Interviewer: The target is the putative Se/S carrier protein-like domain-containing protein from Eubacterium.

Target sequence: MRDSDYGIIAFENTHSAMTAERVLTGLLDFILMPTPREIAAGCGIAMRLSLEAVPEALAQLDTAGFDSSLRQAYRIITDDGAPRAEALPG

Starting nanobody, numbered sequentially along the chain: DVQLVESGGGLVHPGGSLRLSCAASGRTSSIFAMGWFRQAPGKDREFVAAINLILGSTYYADSVQGRFTISRDNDKNSVYLQMNSLKPEDTAVYYCAASLGMYSKMRPEDVDYWGRGTQVTVSS

Folding the sequences together gives this model.
């Protein structure tokens, strides 16, 4: 696994971003930040995590009753060239 | 190209209150979070409180929870730390901090901009 690759969860609106922040605080390490430009969707606020933490984050959101249609996970690939985003299942 | 200026520090008796202010200037549109760290003599700089300037959520160190309140003004260029029920162990230099993201567990190395600090002394 490359050290520069990371996970992003994008949200449909600010309310869903606030909900995810509240659910995951204390459970996982994350950064709330402006959505990376490689991702064209969402409300402009994203959650960055280590790539390895993404499945647990989605599971925790699901357990809390978070509507999965309000979020989409991505892998940000930072190898040779400009960063690219690939959607992740979930 | 962001400057942070603290004010409001001083000397206060145990049980007293102080209100710290931090004004941000320069290229402030990129600031996502602001907050406070403190450093007592001979100790590491430690997290006190932070506020997400976009979502409004607040975070506090366990040692200050329920006694300190972080808030912001409407234009999001200034933050305040209301410190109540002050104890001698709160004595420290308090530093305003700003970051380009809101970390769920904020550490000094995650801070992008620091203020110069303001002294708070709690003594009888």
């Amino acid at each position: 696994m490359r050290d520069s690759d990371y996970g992003i969860i994008a949200f449909e609106n600010t309310h869903s971003a606030m909900t995810a922040e509240r659910v995951l605080t204390g459970l996982l390490d994350f950064i709330l930040m402006p959505t990376p430009r490689e991702i064209a969707a969402g409300c402009g606020i994203a959650m960055r995590l280590s790539l390895e933490a993404v499945p647990e984050a989605l599971a925790q959101l699901d357990t809390a009753g978070f509507d999965s249609s309000l979020r989409q996970a991505y892998r940000i690939i930072t190898d040779d060239g400009a960063p690219r985003a690939e959607a992740l299942p979930g | 190209d962001v400057q942070l200026v603290e004010s409001g520090g001083g000397l206060v008796h145990p049980g007293g209150s102080l209100r710290l202010s931090c004004a941000a200037s320069g290229r402030t549109s990129s600031i996502f979070a602001m907050g406070w760290f403190r450093q007592a003599p001979g100790k590491d700089r430690e997290f006190v409180a932070a506020i997400n300037l976009i979502l409004g959520s607040t975070y506090y160190a366990d040692s200050v929870q329920g006694r300190f309140t972080i808030s912001r003004d409407n234009d999001k260029n200034s933050v305040y730390l209301q410190m109540n029920s002050l104890k001698p162990e709160d004595t420290a230099v308090y530093y305003c901090a700003a970051s380009l993201g809101m970390y769920s567990k904020m550490r000094p190395e995650d801070v992008d901009y620091w203020g110069r600090g303001t002294q708070v002394t709690v003594s009888s």

Designer: All structures and binding changes here are computed, and none is confirmed by measurement.

Interviewer: Does L55F weaken or strengthen the binder's association with the target?

Designer: It is predicted to weaken it. The binder's Leu55, in CDR2, rests against the target's helical Ala17 and Met18 and strand residue Ile45. Phenylalanine is also hydrophobic, but larger and more rigid. The variant has no reliable pose, so the cause is unclear, and I keep the starting design.

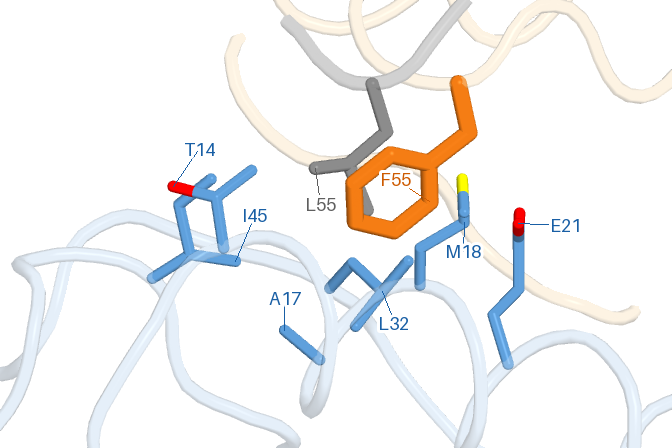
L55F beside target Ala17, Met18 and Ile45, with the old side chain gray, the new one orange and target residues blue. The close-ups each come from a single predicted structure, whose polar contacts are dashed; only those that persist from model to model count as bonds in the text.

Interviewer: Does the S104V variant bind less well than the starting design?

Designer: Yes, far less well in the prediction. The binder's Ser104, in CDR3, hydrogen-bonds to the backbone of target loop residues Leu28 and Phe30, and also lies against Phe30. The variant cannot be placed with confidence, but valine lacks the hydroxyl and adds a branch, and either could disturb that fit.

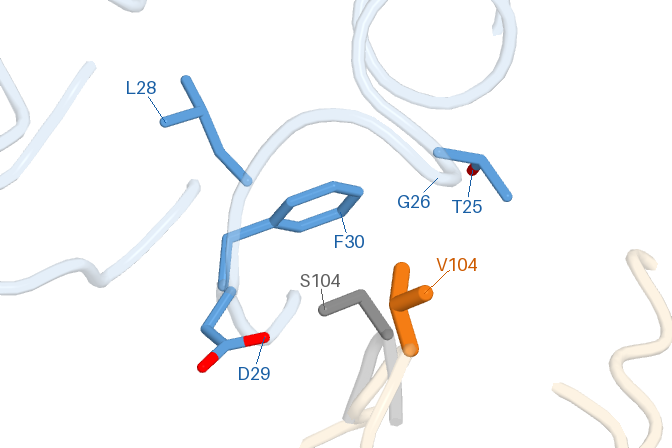
S104V with target Leu28, Asp29 and Phe30.

Interviewer: After Y59I, how well does this binder bind?

Designer: Much better than before, the model predicts. The binder's Tyr59, in CDR2, hydrogen-bonds to target Glu21 and presses against Glu21 and Thr25. Isoleucine only grazes Thr25, so the contacts don't explain the gain. Perhaps the smaller side chain lets the rest of the binder settle. This becomes the best design so far.

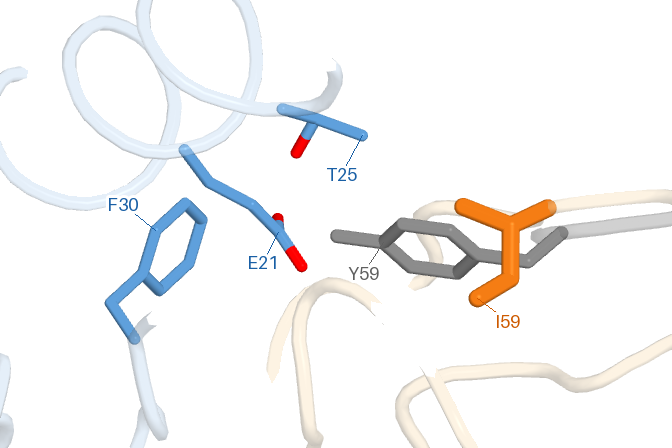
Y59I with target Glu21, Thr25 and Phe30.

Interviewer: Does G101L/Y103W/K105G bind less or more avidly than the best design so far?

Designer: Far less avidly, by prediction, and with no dependable pose. All three positions are in CDR3. The binder's Gly101 skims target Ile31 and Leu32, its Tyr103 leans on Ile31, and its Lys105 brushes Asp29. Added bulk could crowd the target's strand, while a new glycine could loosen the loop. I can't separate those effects.

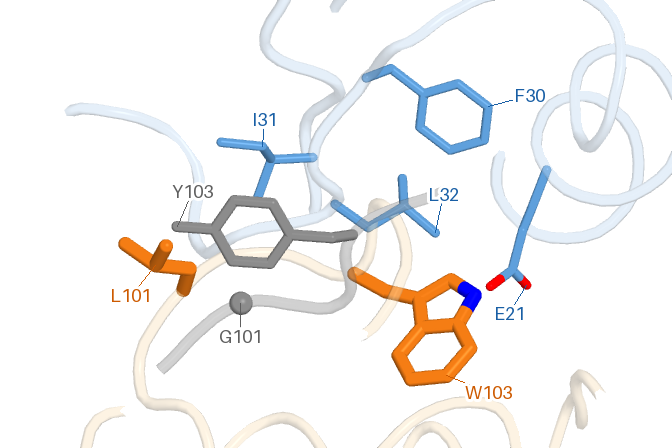
G101L and Y103W laid onto the earlier design's pose, with target Phe30, Ile31 and Leu32.

Interviewer: What do you predict L55R does to complex formation?

Designer: Complex formation is predicted to be strongly disfavoured, and no convincing pose emerges. Arginine puts a charge where the binder's leucine meets target Ala17, Met18 and Ile45. Burying it among those nonpolar side chains is probably costly, even with the target's Glu21 nearby.

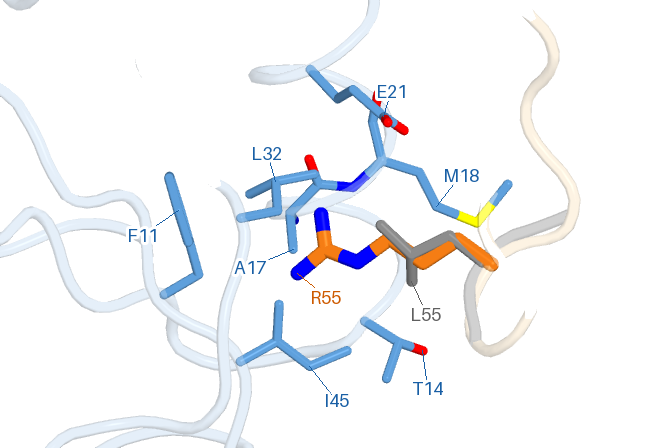
L55R laid onto the earlier design's pose, with target Ala17, Met18, Glu21 and Ile45.

Interviewer: In the model, does L55F/L100K/M106W tighten or loosen the complex?

Designer: It tightens the modelled complex, and I carry all three substitutions forward. The binder's Phe55 keeps leucine's contacts with target Ala17, Met18 and Ile45, and adds Thr14 and Leu32. In CDR3, Lys100 grazes target Met33 as well as the Pro34 that leucine brushes, and neither methionine nor tryptophan at 106 makes lasting contact. The binder's Phe32 replaces its Ile54 against target Ile45, and its Ile59 settles against target Thr25.

The ring's wider reach is a tempting explanation, but L55F alone fares worse in the starting design. Its value may depend on Ile59 or the accompanying substitutions, so none gets sole credit.

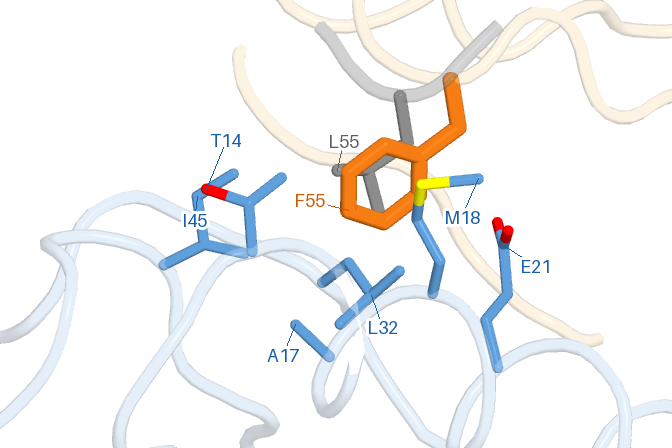
L55F with target Thr14, Ala17, Met18, Leu32 and Ile45.

Interviewer: Does F55P/M102I/Y103V weaken or strengthen the association?

Designer: It weakens it greatly in the prediction, leaving no trustworthy pose. The binder gives up the Phe55 ring that spans the target's helix and strands, and the Tyr103 ring against target Ile31. Isoleucine also adds a branch at binder position 102, whose backbone hydrogen-bonds to that of target Leu32. Any of these could contribute, as could proline's constraint on CDR2.

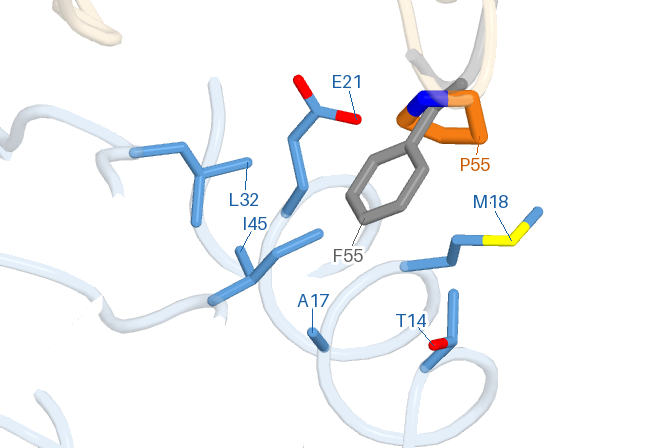
F55P laid onto the earlier design's pose, with target Thr14, Ala17, Met18, Leu32 and Ile45.

Interviewer: Does the F55T variant bind less well than the best design so far?

Designer: Yes, it is predicted to bind less well. At binder position 55, threonine keeps the contact with target Met18 but loses Thr14, Ala17, Leu32 and Ile45. It seems too short, and perhaps too polar, to cover this mostly hydrophobic patch.

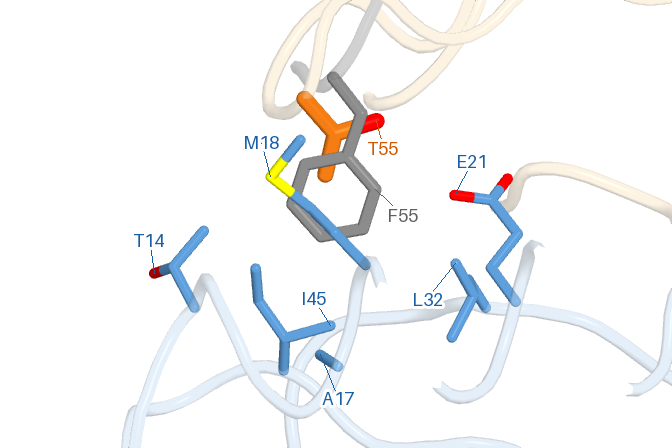
F55T with target Thr14, Ala17, Met18, Leu32 and Ile45.

Interviewer: How well does the binder do after S99N?

Designer: Better than before, according to the prediction, so Asn99 is carried forward. Neither serine nor asparagine at this CDR3 position touches the target consistently. Elsewhere, the binder's Arg107 gains a salt bridge with target Asp29, while its Ile59 eases off target Thr25. I suspect an indirect effect on the shape of CDR3.

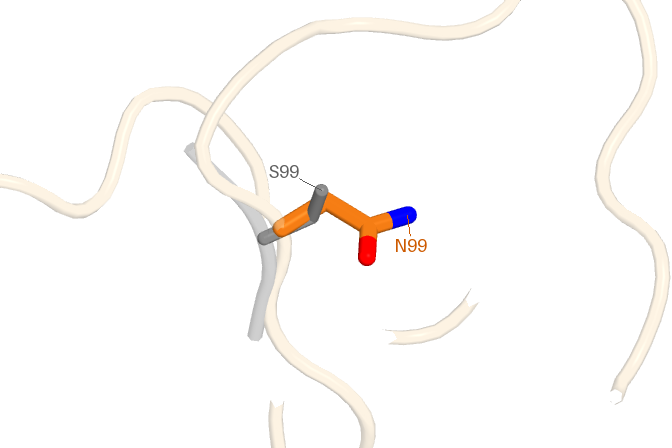
S99N, with no target residue close enough to be drawn.

Interviewer: Does F55V bind less or more avidly than the best design so far?

Designer: Less avidly, in the model. Like threonine, valine retains only target Met18 from the patch that the binder's Phe55 covers. The binder's Phe32 also loses target Ile45. Since valine is nonpolar, I infer that hydrophobicity is not enough here without reach.

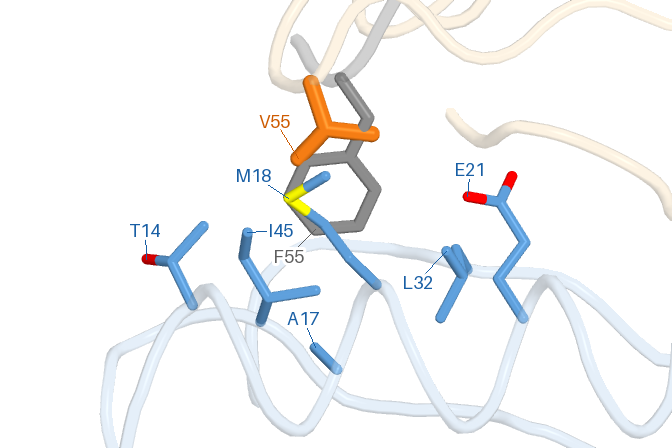
F55V with target Thr14, Ala17, Met18, Leu32 and Ile45.

Interviewer: What is your prediction for complex formation with N52S/M102F/K105Y?

Designer: It is predicted to be strongly disfavoured. In the binder's CDR2, Ser52 keeps asparagine's hydrogen bond to target Glu21. Its Phe102 preserves the backbone bond to target Leu32 and adds packing against Glu21 and Phe30, while its Tyr105 brushes Asp29 just as lysine does.

The binder's Phe55 and Ser57 also come to rest against target Glu21. However, its Phe32 and Phe55 both lose target Ile45, and the salt bridge from its Arg107 disappears. The new packing may come at the expense of the hydrophobic fit, though I can't blame any one substitution.

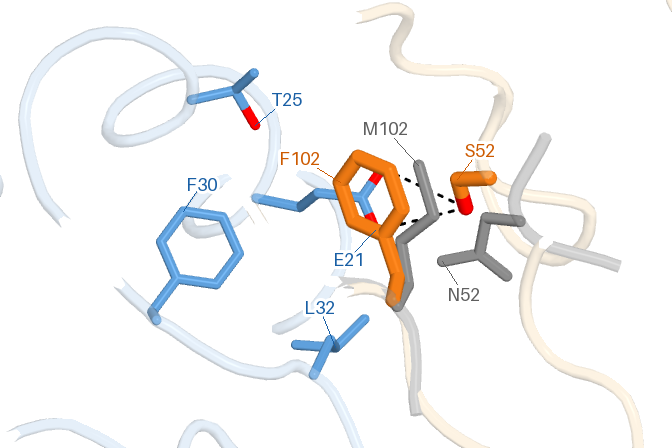
M102F and N52S with target Glu21, Thr25, Phe30 and Leu32.

Interviewer: Does F55H tighten or loosen the modelled complex?

Designer: It loosens it in the model. The binder's His55 stays against target Met18 and gains a hydrogen bond to Glu21, but gives up Thr14, Ala17, Leu32 and Ile45. The binder's Phe32 loses target Ile45 too. A polar ring and its hydrogen bond apparently don't repay the lost packing.

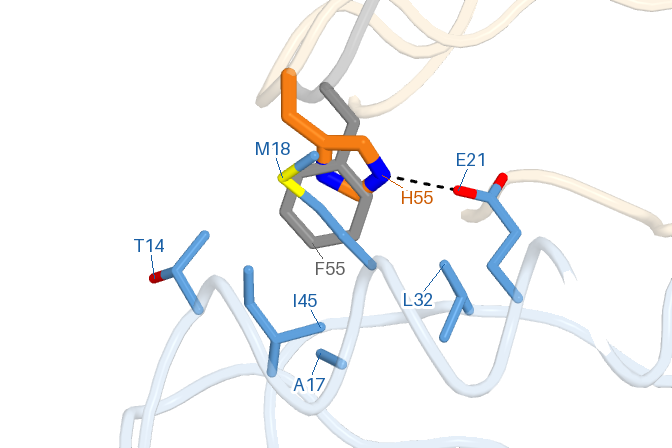
F55H with target Ala17, Met18, Glu21, Leu32 and Ile45.

Interviewer: Does R107Y weaken or strengthen the association?

Designer: Neither, as predicted binding is about the same, so I keep arginine. The binder's Arg107, in CDR3, forms the salt bridge with target Asp29, whereas tyrosine makes no persistent contact. That bridge therefore seems to add little, and is unlikely to explain the gain from S99N by itself.

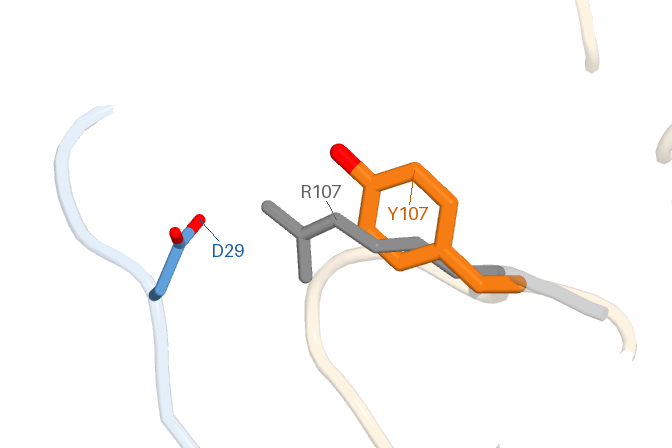
R107Y with target Asp29.

Interviewer: Does the G101S variant bind less well than the best design so far?

Designer: Yes, far less well by prediction, with no reliable pose. The binder's Gly101 only skims target Ile31, Leu32 and Met33, yet even a small side chain is poorly tolerated. There may be no room beside that strand, or CDR3 may need a backbone conformation that glycine adopts most easily.

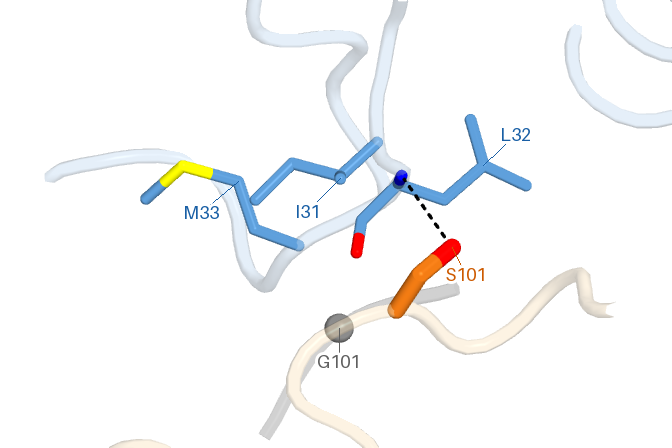
G101S with target Ile31, Leu32 and Met33.

Interviewer: After F32L/N52D/S104T, how well does the binder bind?

Designer: Far less well than before, the model predicts, and its placement is uncertain. Leucine shrinks the binder's Phe32, in CDR1, which covers target Leu32, Met33, Pro34 and Ile45. Aspartate puts a negative charge where the binder's Asn52 hydrogen-bonds to the target's acidic Glu21. Threonine keeps the hydroxyl of the binder's Ser104 but, like valine, adds a branch near the backbone of target Leu28 and Phe30. Each is a plausible cause, and none is isolated.

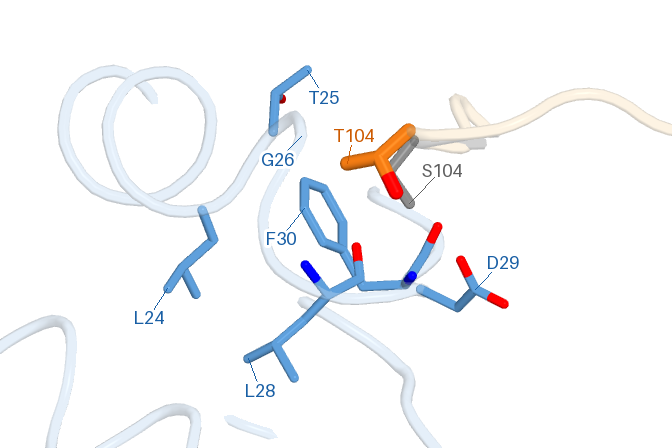
S104T laid onto the earlier design's pose, with target Leu28, Asp29 and Phe30.

Interviewer: Does G101I bind less or more avidly than the best design so far?

Designer: Far less avidly in the prediction, again without a credible pose. Isoleucine might seem suited to target Ile31, Leu32 and Met33, which the binder's Gly101 lightly touches. But polar serine and nonpolar isoleucine both fare badly, as does the combination containing leucine, which points to space or backbone shape more than polarity.

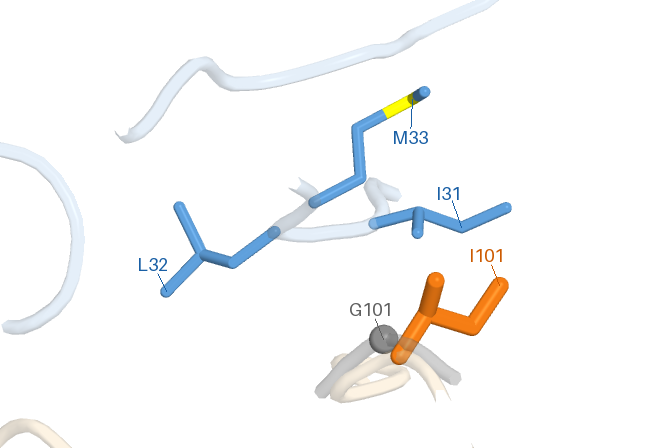
G101I with target Ile31, Leu32 and Met33.

Interviewer: Which design is best overall?

Designer: The one carrying L55F/Y59I/S99N/L100K/M106W. It is predicted to bind far better than the starting design, with a confidently modelled interface.

Its sequence is: DVQLVESGGGLVHPGGSLRLSCAASGRTSSIFAMGWFRQAPGKDREFVAAINLIFGSTIYADSVQGRFTISRDNDKNSVYLQMNSLKPEDTAVYYCAANKGMYSKWRPEDVDYWGRGTQVTVSS

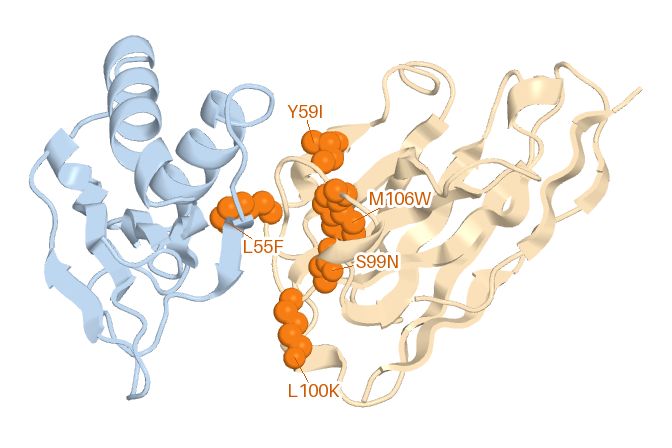
The whole final complex, with the target pale blue, the binder pale orange and side chains that differ from the start as orange spheres.

Interviewer: What does this target want from a binder?

Designer: The predictions favor broad hydrophobic cover where its helix meets its strands. The binder's Phe55 spans target Thr14, Ala17, Met18, Leu32 and Ile45, and its Phe32 covers target Leu32 through Pro34 and shares Ile45. Short, polar or charged side chains at binder position 55 fare worse, though phenylalanine's advantage over leucine appears only alongside other substitutions.

In CDR3, they favor glycine at 101 and serine at 104, whose hydrogen bonds reach the backbone of target Leu28 and Phe30. The binder's Met102 pairs with the backbone of target Leu32, and its Tyr103 rests on Ile31. Its Asn52 and Ser57 offer neutral hydrogen-bonding partners for target Glu21. Of these, positions 52, 102 and 103, like 32, change only in combinations, and 57 never changes, so their needs are less certain.

The predictions also prefer isoleucine to tyrosine at binder position 59 and asparagine to serine at 99, while the salt bridge to target Asp29 looks dispensable. They argue against any side chain at 101, branching at 104, and trading away the packing around target Ile45 for extra contacts with Glu21.